Substitutions in a minibinder for a putative pre-16S rRNA nuclease

A leucine juts from a helix of the target, ringed by side chains from the binder's first and fourth helices. That target is a putative pre-16S rRNA nuclease from candidate phyla bacteria, and its partner is a 69-residue minibinder. Every structure and binding outcome here is computed, not measured.

The target sequence is: MRILGIDLGKKRIGIALGDTENKLVVGLPTLINDHAIIAELEAIISREQIKKLIIGLPRTMSGQVGKQASYTRKWGDMAMRNLQIDIEYVDERLSSKMARDSLAALGKALKKEDIDQAAAVFILQGYFDSLKN

The starting binder is: HLERAKRFLEILRKAIRTKDPNGLKDFKRALAFVKSVDEDTYQVALRAFNDGNSIAFYLFFRRFLKSLQ

Each round makes substitutions in the parent, the best design so far, and is judged against it.

1. Is R13M, which replaces a first-helix arginine resting on target A105 and L106, worth pursuing? No, it is predicted to bind worse, and the parent stays. The variant has no reliable pose to inspect, but this position may prefer a charged side chain to an oily one.

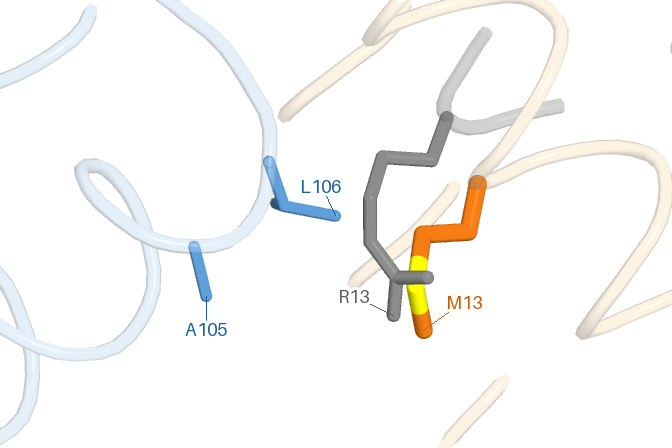
R13M, with the old side chain in gray, the new one in orange, and target A105 and L106 in blue. In every panel, a dashed line is a polar contact in that particular model; some don't hold up in repeat predictions, and the text doesn't count them.

2. What does V44D do, in place of a third-helix valine that leans on target L24? It impairs predicted binding and is dropped. No dependable pose emerges, plausibly because pressing a carboxylate against leucine strips away its water and offers nothing in return.

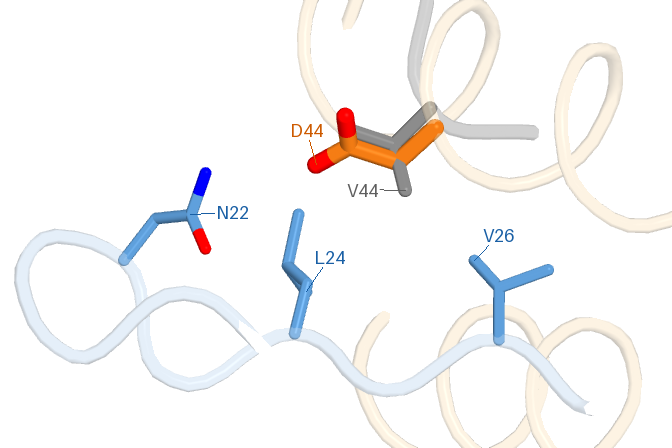
V44D laid onto the parent's pose, near target N22, L24 and V26.

3. Binder A32 has no lasting target contact, F60 lies against target L24, and R63 touches Q125 and forms a salt bridge with D129. Would A32K/F60V/R63Q hold the target more firmly? No, less firmly in the prediction, so the parent stands. Losing the salt bridge could matter, but the pose is uncertain and no single substitution can be blamed.

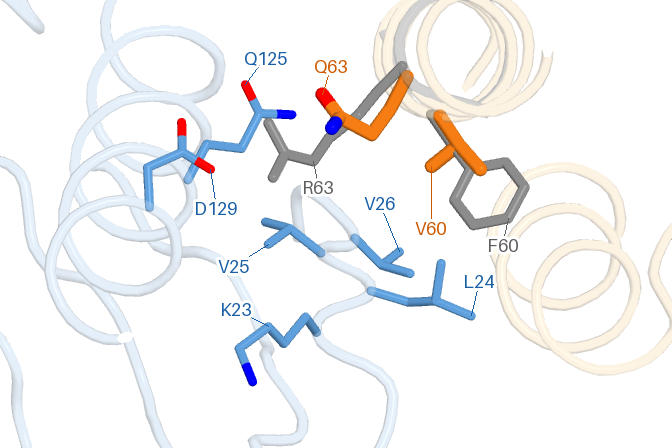
R63Q and F60V laid onto the parent's pose, with target L24, V26, Q125 and D129.

4. Is G52S, at a loop glycine that grazes target G27, an upgrade or a downgrade? Neither: predicted binding is about the same, and glycine stays. The serine finds no steady partner, which may explain the tie, although binder R62 now nestles against target S102.

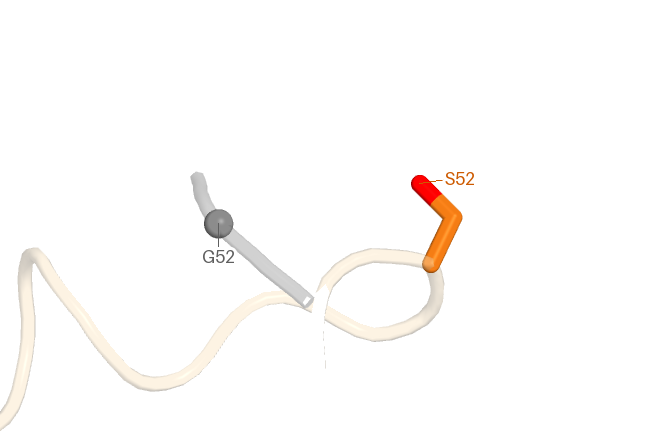
G52S, with the parent laid onto the new pose and no target residue close enough to draw.

5. Does R13E, again replacing the arginine on target A105 and L106, weaken or strengthen binding? It greatly strengthens predicted binding and becomes the parent. E13 touches L106, while binder G52 and N53 gain backbone hydrogen bonds with target G27 and Q117. N53 replaces I55 against target D114, and binder R62 loses its hydrogen bond to S102. Glutamate may suit the lysine-rich target stretch just after L106, though it forms no salt bridge there.

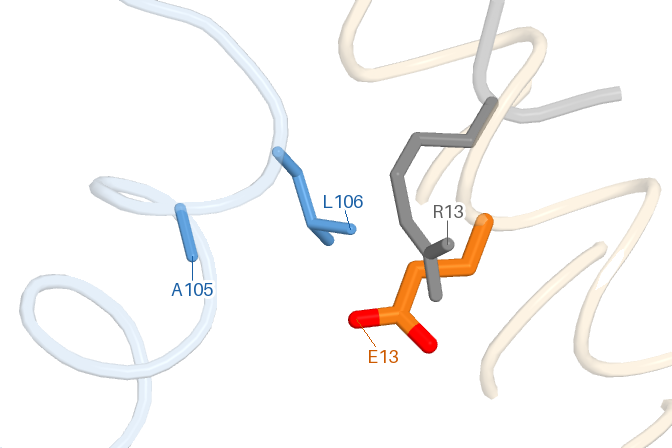
R13E beside target A105 and L106.

6. Is H1M, at a terminal residue with no regular target contact, worth pursuing? Not for binding, which is predicted to be essentially unchanged, so the parent is kept. Some contacts shuffle elsewhere, but methionine engages the target no more than histidine does.

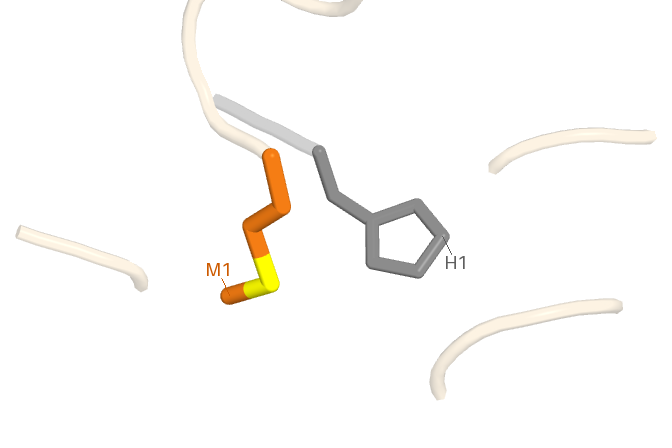
H1M, with the parent laid onto the new pose and no target residue within drawing range.

7. What does A56S do, at a fourth-helix alanine sitting against target Q117? It enhances predicted binding by a wide margin and is carried forward. The serine lies against target G27 and hydrogen bonds to its backbone, while its own backbone bonds to Q117. Binder G52 gives up its bond to G27, but I55 and R62 recover their contacts with target D114 and S102. A small hydroxyl seems well suited to this exposed piece of backbone.

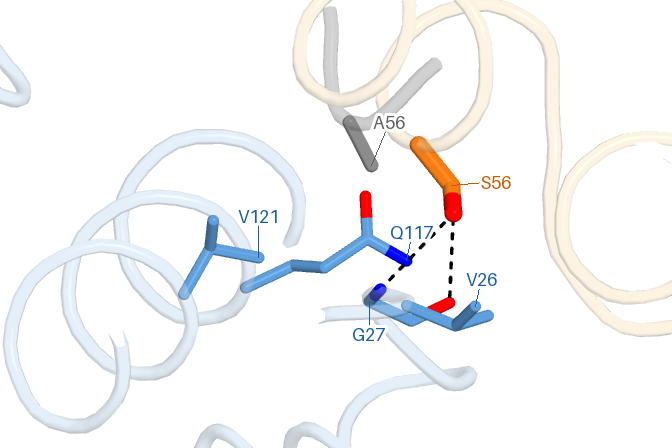
A56S among target V26, G27, Q117 and V121.

8. Binder R47, on the third helix, touches target V26 and forms a salt bridge with E48, close to the like charge of target R2. Is R47H an upgrade or a downgrade? A predicted downgrade, so arginine stays. Histidine meets target L17 and hydrogen bonds to E48, while binder D51 comes close to that same acid. Trading a salt bridge for neighboring negative charges is the likely cost.

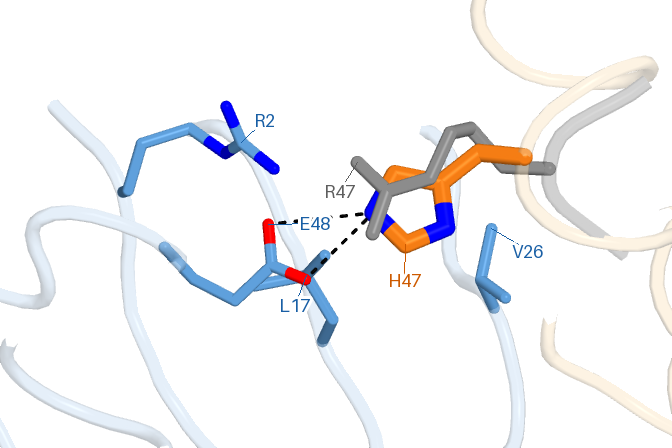
R47H with target R2, L17, V26 and E48.

9. Does L59W, at a fourth-helix leucine tucked against target A118, V121 and F122, weaken or strengthen binding? It severely weakens predicted binding and is discarded. The variant cannot be placed with confidence, probably because tryptophan is too bulky for this hydrophobic patch.

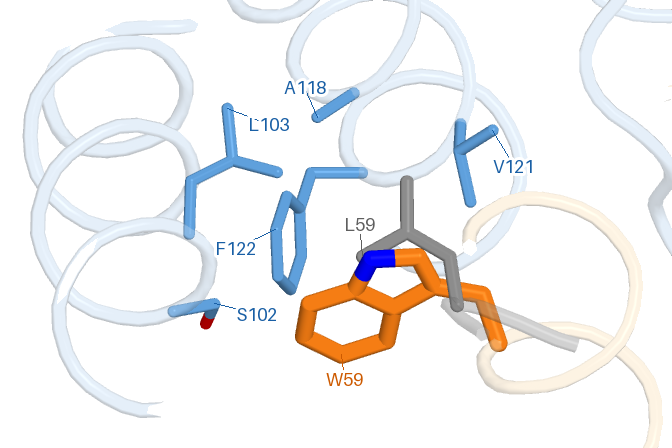
L59W with target L103, A118, V121 and F122.

10. Is I55N, which replaces a fourth-helix isoleucine touching target L110 and D114, worth pursuing? No, it is expected to bind far worse, and isoleucine stays. There is no trustworthy pose, but polar asparagine is presumably a poor stand-in for a branched hydrocarbon beside leucine.

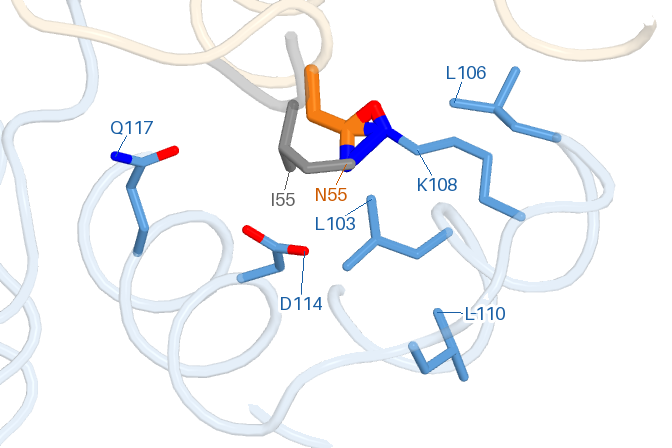
I55N with target L103, L106, L110 and D114.

11. What does R17E do, at a first-helix arginine that lies on target L106 and hydrogen bonds to the A105 backbone? It impairs modelled binding and is set aside. Glutamate only brushes target A105, L106 and A109. Its side chain is shorter and cannot donate a hydrogen bond to a backbone carbonyl, which likely explains the loss.

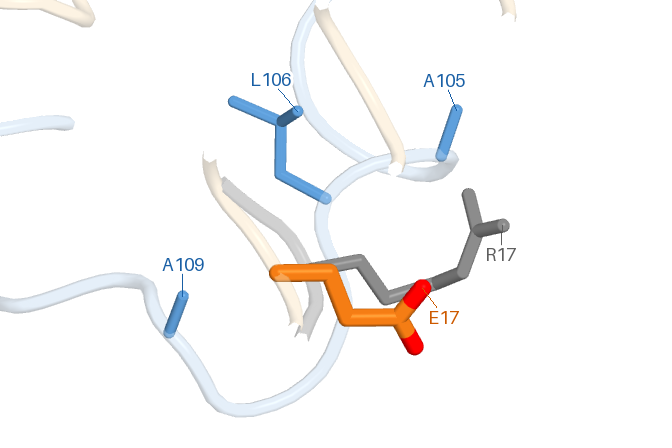
R17E near target A105, L106 and A109.

12. With E13Y replacing the glutamate against target L106, would the binder hold on more firmly? No, it is predicted to hold far less firmly, so E13 remains. Tyrosine touches target A105 and L106 and hydrogen bonds to both backbones, but binder Y58 loses L106, and binder R47 and A48 lose target V26. The ring may win local contacts at the expense of the wider fit, and it also removes the negative charge.

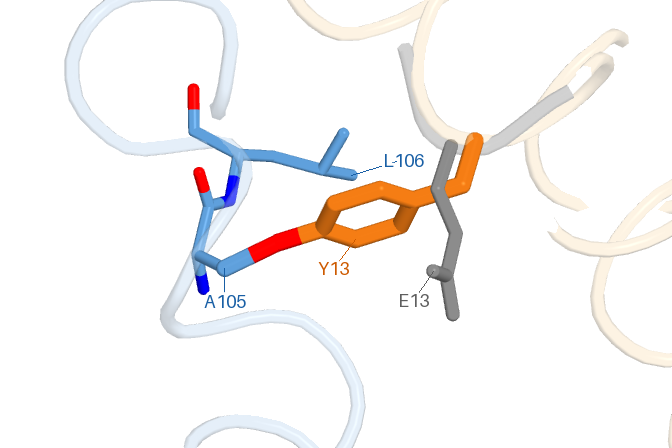
E13Y beside target A105 and L106.

13. Is L59F, back at the leucine on target A118, V121 and F122, an upgrade or a downgrade? A large predicted downgrade, and the parent stands. The pose shifts, bringing binder I55 onto target L103, and phenylalanine keeps only F122. As with tryptophan, an aromatic ring appears to fit poorly here.

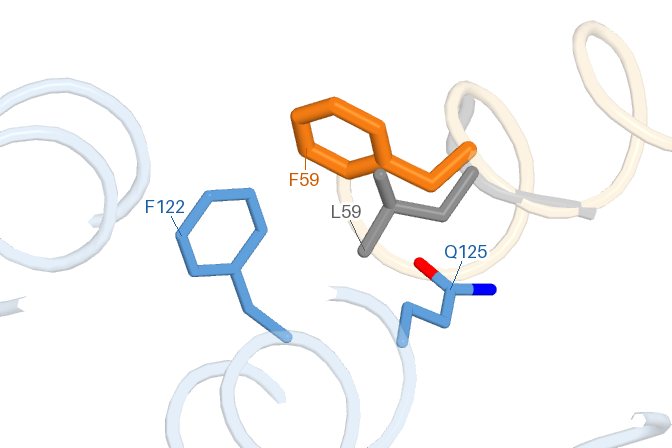
L59F near target F122 and Q125, with the parent laid onto the new pose.

14. Binder I16 and R17 rest on target L106, R17 also bonds to A105, and binder D51 skims target L28 and P29. Does I16M/R17P/D51E weaken or strengthen binding? It sharply weakens predicted binding and is dropped. M16 and P17 still reach L106, and E51 settles on L28, but the A105 hydrogen bond is gone, as is the one from binder S56 to target G27. Helix-disrupting proline is a natural suspect, though it is not tested alone.

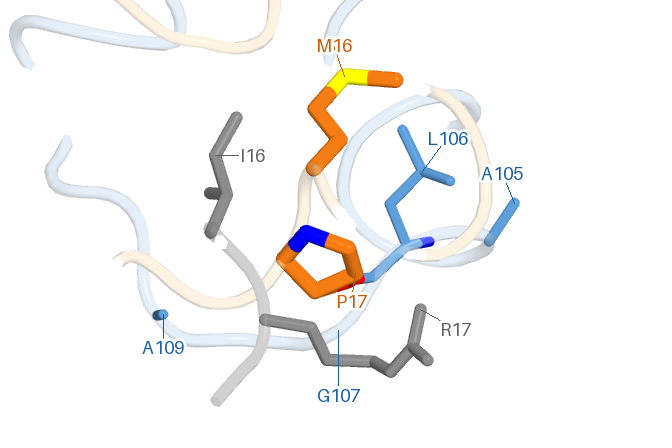
R17P and I16M with target A105, L106, G107 and A109.

15. Binder V44 and F60 both contact target L24, and R62 touches and hydrogen bonds to target S102. Is V44A/F60V/R62Q worth pursuing? Yes, it is predicted to bind better and becomes the parent. A44 keeps L24, V60 only grazes target V25 and V26, and Q62 bonds to the S102 backbone. Binder N53 gains a hydrogen bond to target Q117 and I55 reaches L103, while binder A48 and L59 lose V26 and F122. Smaller side chains may let the helices settle differently, but the credit belongs to the set.

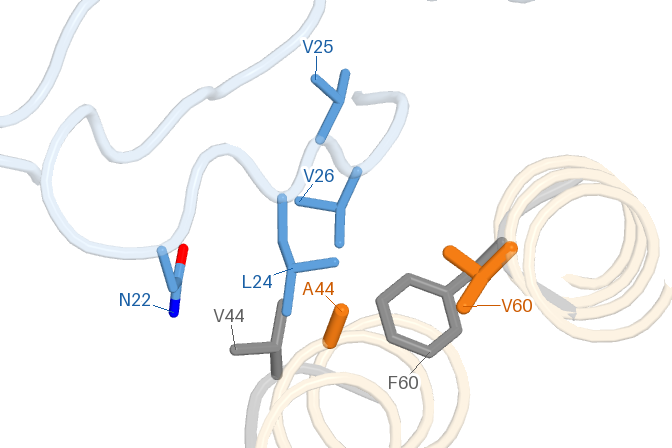
V44A and F60V with target N22, L24, V25 and V26.

16. What does E3S do, at a first-helix glutamate with no persistent target contact? It leaves predicted binding about level and is not kept. The serine also stays out of the interface, presumably the reason so little changes.

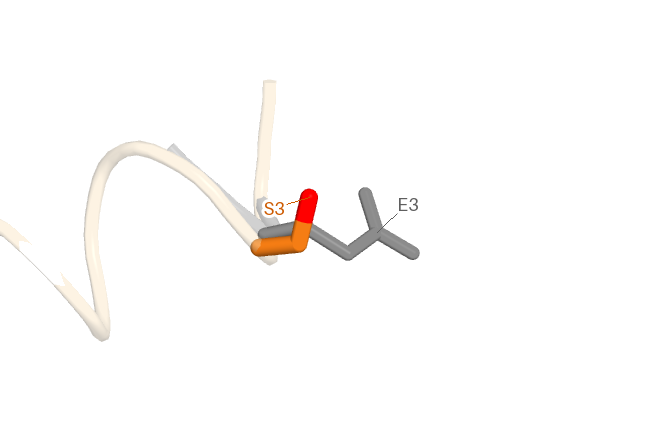
E3S, with no target residue near enough to draw.

17. Binder R47 pairs with target E48 near the target's own R2 and R47, binder Y58 covers target L103 and L106, and Q62 bonds to target S102. Would R47V/Y58F/Q62M hold on more firmly? No, the predicted grip is weaker, and the parent stays. V47 touches target V26, F58 keeps only L103, and M62 rests on S102, while binder R17 loses its bond to A105. Losing polar interactions probably outweighs any relief from charge repulsion, though the substitutions cannot be judged separately.

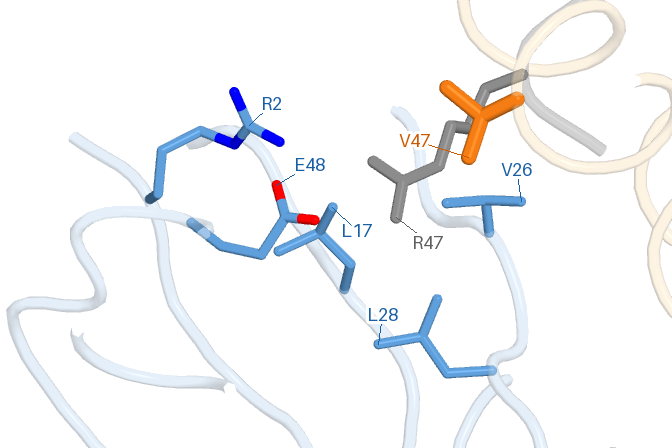
R47V with target R2, L17, V26, L28 and E48.

The best design overall comes from round 15. It carries R13E/V44A/A56S/F60V/R62Q, has a confidently modelled interface, and is predicted to bind far better than the start.

Its sequence is: HLERAKRFLEILEKAIRTKDPNGLKDFKRALAFVKSVDEDTYQAALRAFNDGNSISFYLVFQRFLKSLQ

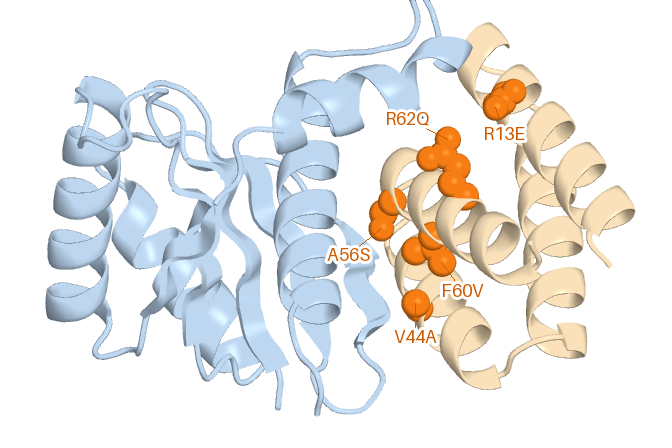
The whole final complex, with the target in pale blue, the binder in pale orange, and side chains that differ from the start as orange spheres.

Against this target, the predictions favor an aliphatic center on the binder's fourth helix: I55 against target L103 and D114, and L59 against L103, A118 and V121. Binder I16, R17 and Y58 surround target L106, and a small nonpolar residue at binder position 44 suffices for target L24. The ring at binder position 60 is dispensable, at least alongside V44A and R62Q.

Around that center, they favor glutamate at binder position 13 and side chains that hydrogen bond to the target's backbone: S56 to G27, R17 to A105 and Q62 to S102. Binder N53 bonds to target Q117, and binder R47 and R63 form salt bridges with target E48 and D129, though N53, Q62 and R63 are never tested alone. On the binder, the predictions argue against aromatic rings at 59, asparagine at 55, acids at 17 or 44, methionine or tyrosine at 13, and giving up the arginine at 47.